A lone arginine stood out from a stripe of leucines, alanines and a phenylalanine along the target's last helix, a positive charge on an otherwise greasy face. The target was a PadR N-terminal domain-containing transcription regulator from Halobacteriales, and its partner was a 92-residue helical minibinder. Every structure and every effect on binding described here was a computational prediction, with nothing measured at the bench.

Target sequence: MLFDDEAFQFRESLVKQNLDEILLLLVAHRSADTHGKGLMTDLVTVFDTHLSPGTVYPRLHDLESDGYLDVQELVRTKEYQVAHTDALVERITAAMEQHLALGLFFRAALDDLD

Starting binder: NEATRKKARELFQEIAEIAEKVIEKYDDQVLPLVKEMLRLAKDYPGDPAAEARIAELAEEFMPLVRVILPEILEDAADPIGQLLEIIPALSQ

Here is the predicted structure of the unmutated complex.
């Protein structure tokens, strides 16, 4: 298999720019251990992206503050859950539409360069 | 583990290939709209009439986005589902 080093991979900057939406989806789909370390592990496994706690935890805090996440404080950690499913769906749908629109724009622009 | 990460990358590649096939079906509708928006922005920078026309084209373009997106999601449902199943298995 020649694609182990050249396989599809998201750029780290793209993951960071969409970190809120990614974290919301990871929290929504995790079955256990929805704490910051677990979410950072998911970013490595799914996106091959190593982000620091200083990058990830502020986003989790802001998502809680904005009403997208609830926090359950346990003995030694915080676990997150989705506060409002409808708000999450609306936000993720808007993000999907924006990314597709941008991709279609790129496709059209490249077609002109030929 | 490495095998699971490789599977995730393969699933993302499959989703991207499916998305391209769906997008191609709409090229005759999408490309002319976006190319005209680009031409107007290039040829008439800052012109209020061009800006108004670009806004009209954007209003025609966004419904296409909203048609294409669900079709991609439907066609890619299997690899998306497999990708989501990886997340719980890797949350340890």
């Amino acid at each position: 298999m020649l694609f182990d080093d050249e396989a599809f991979q998201f750029r780290e900057s793209l993951v960071k720019q969409n970190l809120d939406e990614i974290l919301l989806l990871l929290v929504a789909h995790r079955s256990a251990d929805t704490h910051g370390k677990g979410l950072m592990t998911d970013l490595v496994t799914v996106f091959d992206t190593h982000l620091s706690p200083g990058t990830v935890y502020p986003r989790l805090h802001d998502l809680e503050s904005d009403g997208y996440l609830d926090v359950q404080e346990l003995v030694r950690t915080k676990e997150y859950q989705v506060a409002h499913t409808d708000a999450l769906v609306e936000r993720i749908t808007a993000a999907m539409e924006q990314h597709l629109a941008l991709g279609l724009f790129f496709r059209a622009a490249l077609d002109d360069l030929d | 583990n490495e095998a699971t990460r490789k599977k995730a990358r393969e699933l993302f590649q499959e989703i991207a290939e499916i998305a391209e096939k769906v997008i191609e079906k709409y090229d005759d509708q999408v490309l002319p709209l976006v190319k005209e928006m680009l031409r107007l922005a290039k040829d008439y920078p800052g012109d209020p009439a061009a800006e108004a026309r670009i806004a009209e084209l954007a209003e025609e373009f966004m419904p296409l986005v909203r048609v294409i997106l669900p079709e991609i999601l439907e066609d890619a449902a299997d690899p998306i589902g497999q990708l989501l199943e990886i997340i719980p298995a890797l949350s340890q």

In the starting model, the binder's first helix ran from a patch around target F8, F10, V46 and F47 to that arginine, R107, and its neighbors. The second helix lay against target M96 through L104 and reached on toward L26, H29 and R30. Each variant was made from the best design so far, the current lead, and compared with it. Mutations always refer to the binder.

Checked in silico, L84A looked like a downgrade. Binder L84 had rested against target H29, and the shorter alanine kept no steady hold on the target. Farther away, binder F12 lost target V46 and F47 and binder R5 lost its packing on T45, although binder A16 picked up target L2. Trimming this side chain may have changed how the whole binder sat.

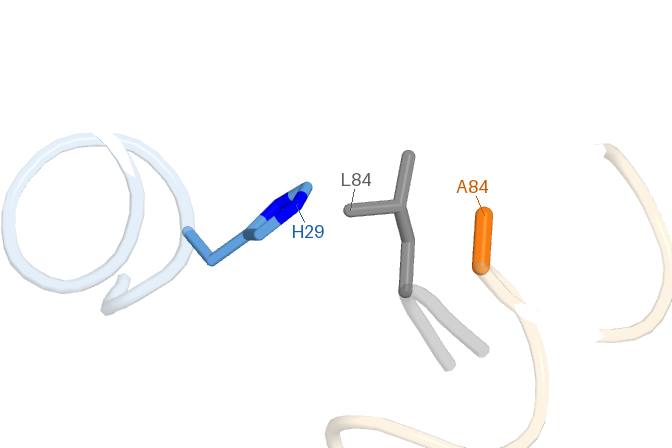
L84A beside target H29, with the old side chain in gray, the new one in orange and target residues in blue. Dashes in these pictures mark polar contacts in a single prediction; only those that persist from model to model count as bonds in the text.

The F61L mutation sharply decreased the binder's predicted affinity. From the second helix, the phenylalanine had covered target A101 and L104, whereas leucine only grazed them. A small alanine on a target helix leaves room for a large partner, and leucine, though hydrophobic, probably could not fill it. A new salt bridge between binder E24 and target R107 did not make up the difference.

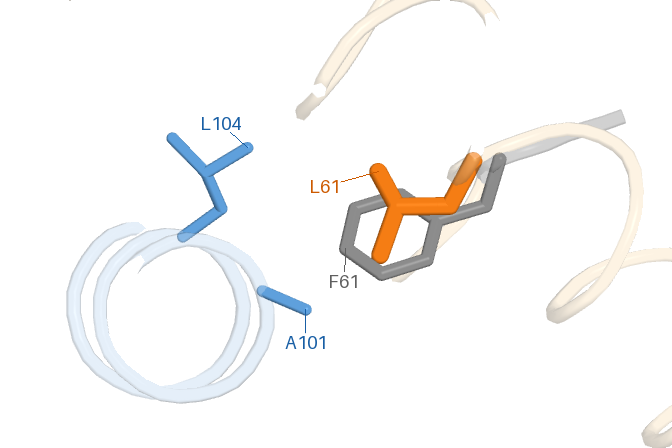
F61L with target A101 and L104.

R9K/L84K was flagged for a large predicted loss of affinity. Binder R9 had only brushed target A7 and F8, while L84 had leaned on target H29. The variant could not be placed reliably on the target, so there were no new contacts to interpret. Putting a charge at a packing position was a plausible culprit, but neither mutation was tested alone.

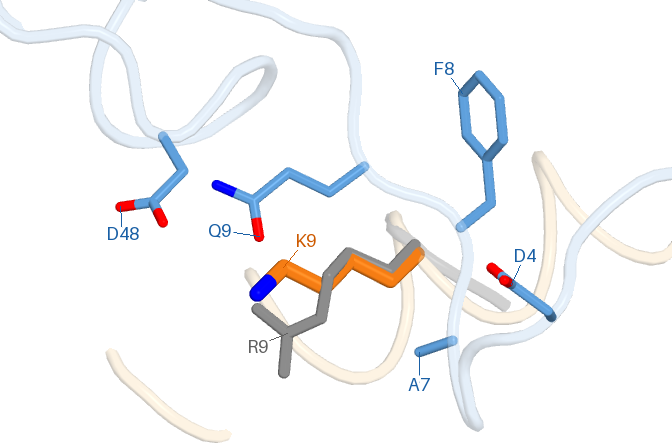
R9K with target D4, A7, F8, Q9 and D48.

The modeled complex suggested that V65R greatly loosened binding. Binder V65 had nestled among target E97, L100 and A101, and with arginine there, no dependable binding arrangement emerged. The nearby glutamate might seem an inviting partner, but a long, charged side chain was probably too much for a snug, largely nonpolar spot.

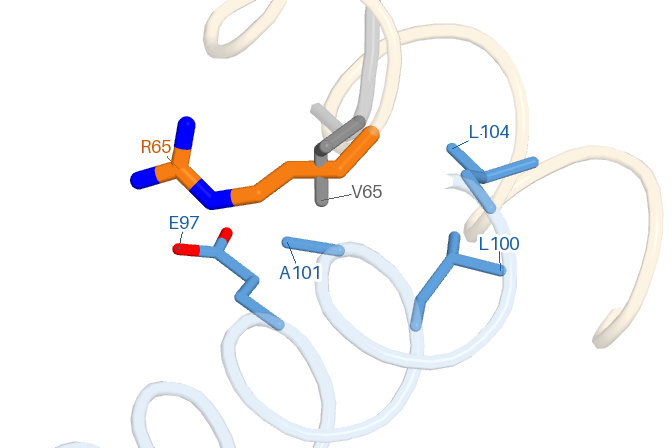
V65R with target E97, L100, A101 and L104.

According to the structural model, P88R increased binding, and this variant became the current lead. The proline had skimmed target S31, and the arginine itself did little more, lightly touching H29 and S31. The gains appeared next door: binder L90 met target D42, and binder S91 formed hydrogen bonds with target S31, including its backbone. Proline constrains a helix and lacks a backbone NH, so removing it may have let the binder's tail settle closer.

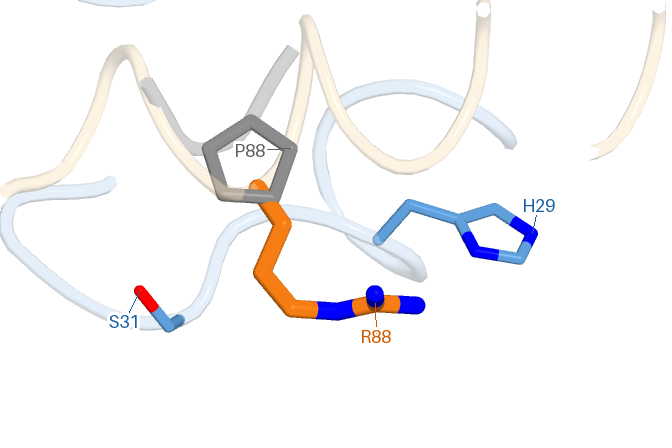
P88R with target H29 and S31.

In silico, R5Q/F12H looked like a step down from the current lead. Glutamine at binder position 5 kept the packing on target V44 and T45. Histidine at 12 still met target F8 and F10, but traded the phenylalanine's packing on V46 and F47 for a hydrogen bond to the V46 backbone. A polar ring likely suited this oily cluster less well, though the paired mutations left the blame uncertain.

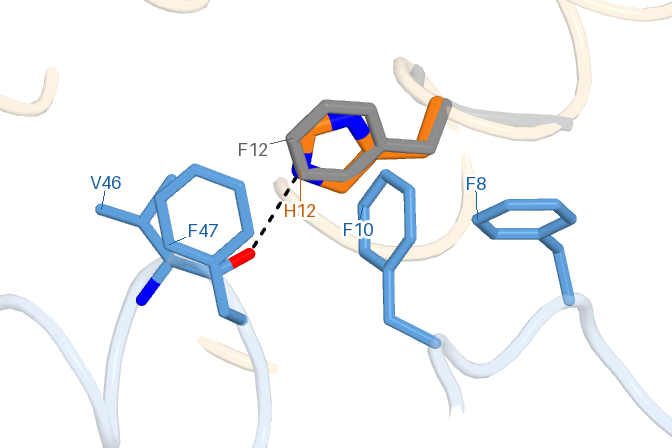
F12H with target F8, F10, V46 and F47.

The L90N change increased the binder's predicted affinity and was carried forward alongside P88R. Leucine had simply lain against target D42 and T45. Asparagine kept the packing on T45 and hydrogen-bonded to both residues. An aspartate and a threonine offer polar groups that leucine cannot satisfy, so an amide of similar size seemed the better chemical match.

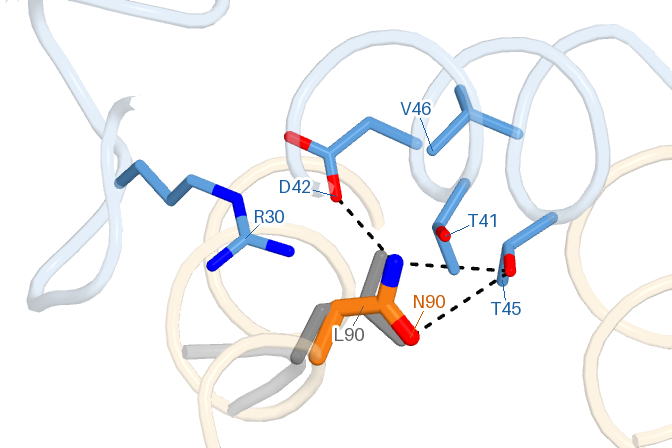
L90N with target R30, T41, D42, T45 and V46.

M62W registered as making little difference to computed affinity and was not kept. Methionine had scarcely reached target A101, while tryptophan pressed against both E97 and A101. The added contact brought no clear benefit, and the contacts alone did not explain why.

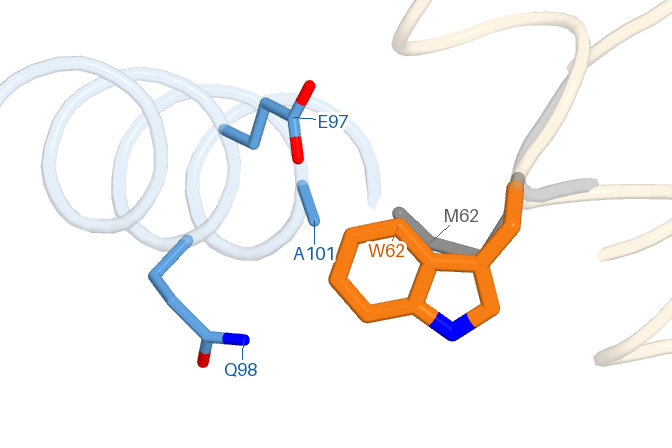
M62W with target E97, Q98 and A101.

Modeling suggested that R5K/F61H bound far more loosely than the current lead. Lysine at binder position 5 preserved the packing on target V44 and T45 and made a salt bridge with D48. Histidine at 61 stayed against target L104, but hydrogen-bonded to the A101 backbone where phenylalanine had packed on that residue. Given the earlier F61L result, losing the large nonpolar ring was the likelier cause, although this variant did not isolate it.

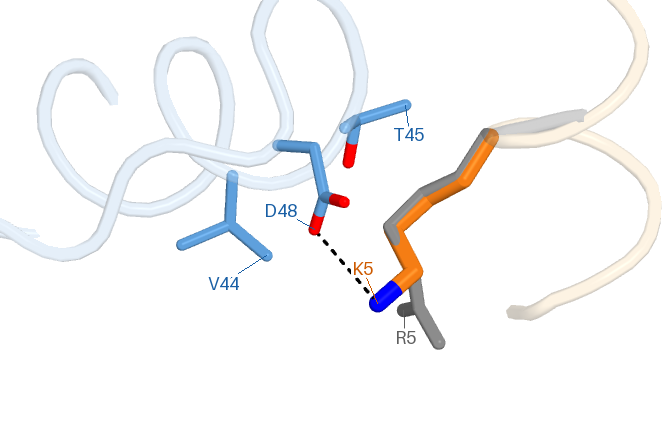
R5K with target V44, T45 and D48.

According to the model, D27K decreased binding by a wide margin. Binder D27 had formed a salt bridge with target R107, and lysine put a positive charge beside that arginine instead. Binder K35 also lost its salt bridge to target D111. Binder E24 stepped in to pair with R107, and binder I68 reached target L104, but these apparently could not offset turning an attraction into a repulsion.

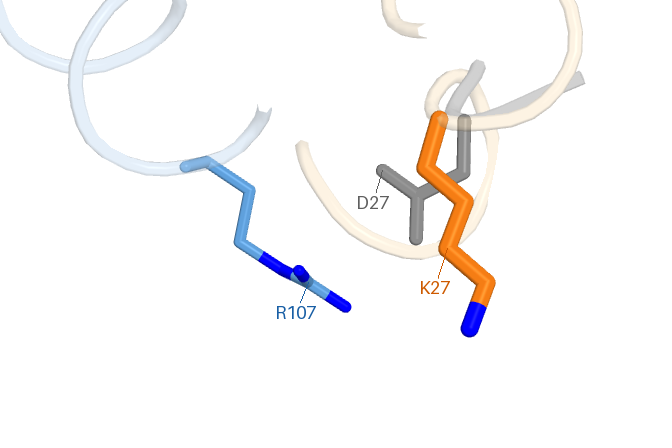
D27K with target R107.

A computational check of R88L came out as a wash, so arginine stayed. In the current lead, binder R88 hydrogen-bonded to target S31 through its own backbone. Leucine packed against S31 instead, and binder S91 lost its bond to the backbone of target A32. That such different side chains fared alike suggested that the earlier gain owed more to removing proline than to adding a charge.

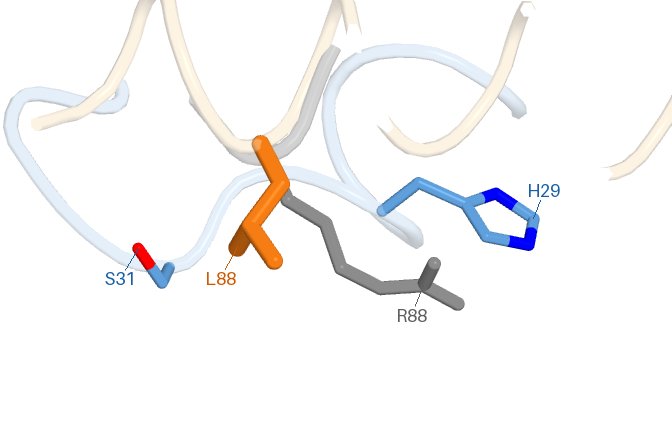
R88L with target H29 and S31.

The double mutation I87M/N90T steeply lowered the binder's predicted affinity. Methionine at 87 held on to target L26 and H29 but let go of R30. Threonine at 90 kept the hydrogen bond to target D42 and the packing on T45, but no longer hydrogen-bonded to T45. The bonds from binder R88 to target S31 and from binder S91 to the target A32 backbone also disappeared. The tail's polar network seemed to fray, through either mutation or both.

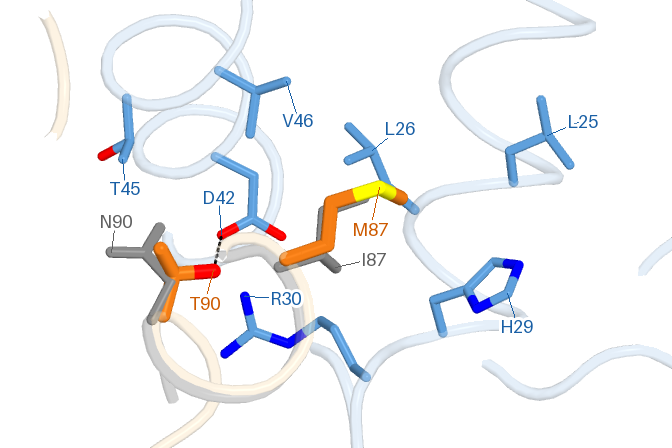
I87M/N90T with target L25, L26, H29, R30, D42, T45 and V46.

L31F/A77S was flagged for a predicted affinity gain, and both mutations joined the current lead. Binder L31 had touched target A108 and D111, and phenylalanine kept those while extending to R107. Binder I68 also gained contact with target L104. An aromatic ring can lie along an arginine side chain, which made F31 an appealing explanation, especially as position 77 had no lasting target contact before or after. Without separate variants, however, the credit belonged to the pair.

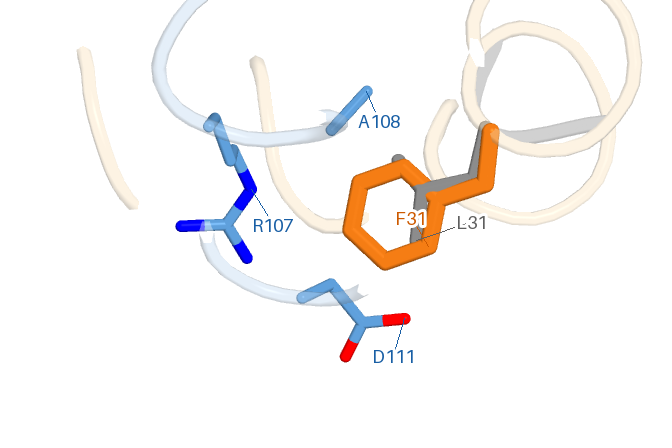
L31F with target R107, A108 and D111.

The modeled complex suggested that A49K left binding about where it was. Neither alanine nor lysine at this second-helix position made a steady contact with the target, so the new charge presumably had nothing there to attract or repel. The current lead kept its alanine.

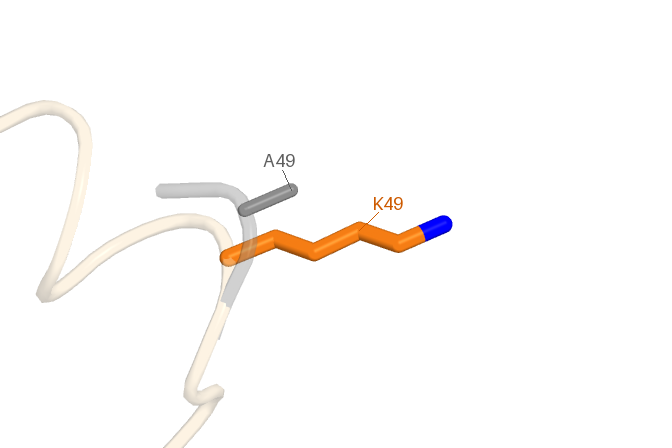
A49K, with no target residue close enough to be drawn.

By the structural model's account, S91W decreased binding. The small serine had tucked against target R30 and A32 while hydrogen-bonding to S31 and the A32 backbone. Tryptophan kept R30 and reached target H35 and G38, but gave up those bonds. This target loop appeared to prefer a well-placed hydroxyl to a broad hydrophobic surface.

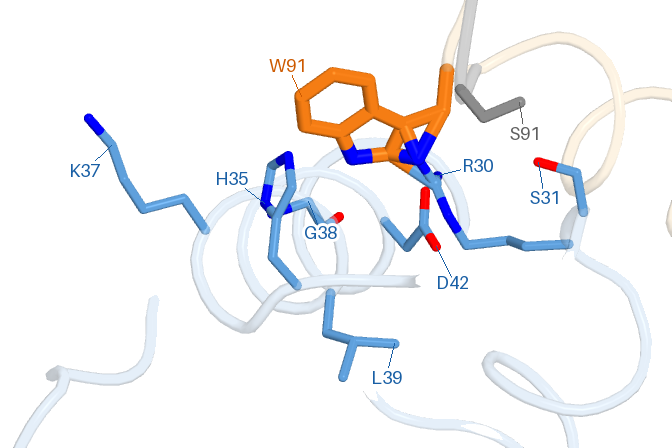
S91W with target R30, S31, H35, K37, G38, L39 and D42.

Tested in silico, E17R looked like a draw and was left behind. Neither side chain at this first-helix position engaged the target consistently. Unlike the charge reversal at binder D27, this one broke no salt bridge across the interface, which probably explained the tolerance.

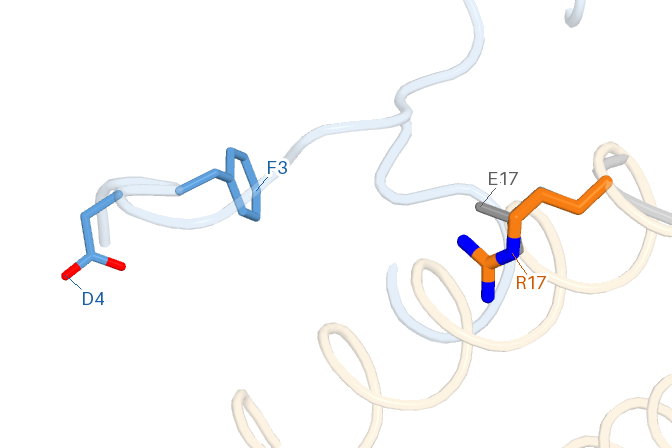
E17R with target F3 and D4.

A55G/L84I did not appreciably alter the binder's predicted affinity, and the current lead stood. Position 55 had no stable target contact as either alanine or glycine, while isoleucine at 84 rested on target H29 just as leucine had. Set beside L84A, this suggested that hydrophobic bulk mattered more there than the exact branching.

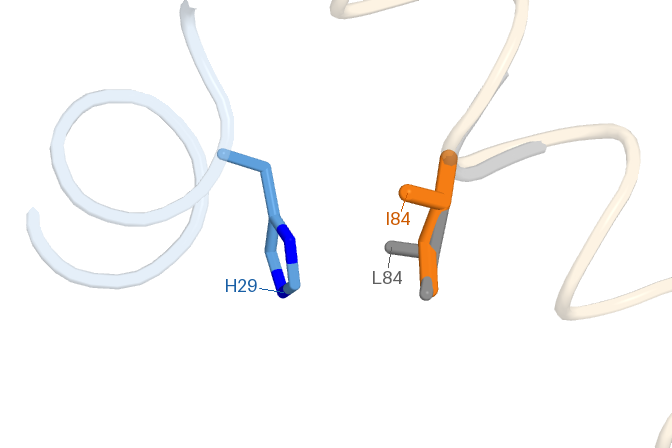
L84I with target H29.

Q13R came up as roughly neutral for computed affinity and was not adopted. Glutamine had lain against target F8, whereas arginine moved to F3 and hydrogen-bonded to the D4 backbone. In the tail, binder I87 lost target R30, and binder S91 swapped its hydrogen bond to target S31 for simple packing. The gains and losses may have canceled out.

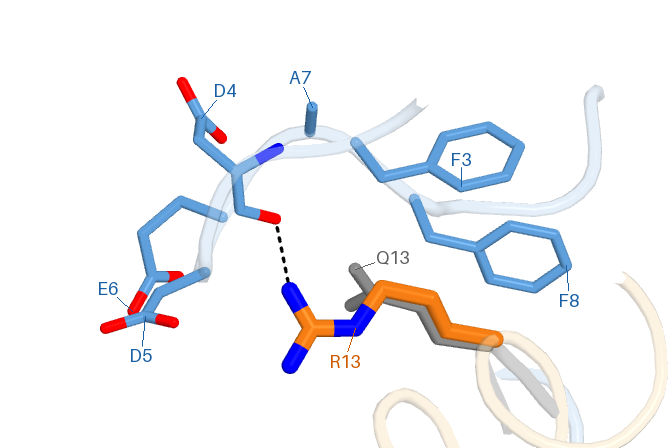
Q13R with target F3, D4, D5, E6, A7 and F8.

The best design overall carried L31F/A77S/P88R/L90N. It was predicted to bind far better than the starting binder, and its interface was modeled with confidence.

Final binder: NEATRKKARELFQEIAEIAEKVIEKYDDQVFPLVKEMLRLAKDYPGDPAAEARIAELAEEFMPLVRVILPEILEDASDPIGQLLEIIRANSQ

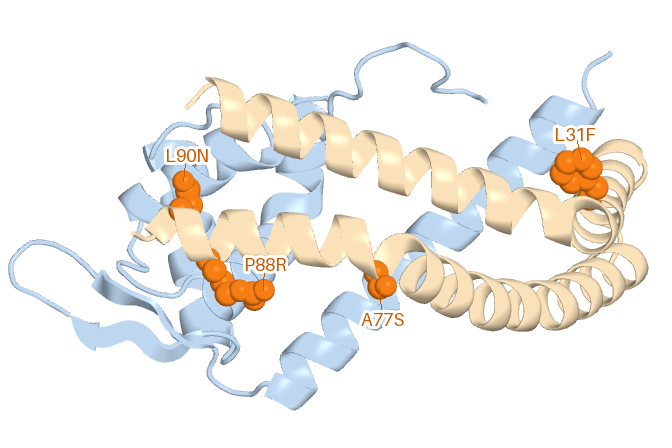
The whole final complex, with the target in pale blue, the binder in pale orange and the side chains that differ from the start as orange spheres.

Along the target's last helix, the predictions favored closely fitted nonpolar side chains: phenylalanine at binder position 61 over target A101 and L104, and a compact valine at 65. Beside target R107, they favored an acidic residue at binder position 27, and possibly an aromatic ring at 31, which was only tested together with A77S. The target patch of F8, F10, V46 and F47 seemed better served by binder F12 than by histidine, again on the evidence of a double mutation.

Toward the binder's tail, the predictions favored leucine or isoleucine at 84 against target H29, with I87 retained and a residue such as arginine or leucine replacing proline at 88. Beyond that, the preference turned to small polar side chains, with binder N90 bonding to target D42 and T45 and binder S91 to target S31 and A32. The moves to avoid were shrinking binder positions 61 or 84, putting a long positive side chain at 27 or 65, and trading the hydrogen bonds at 91 for bulk.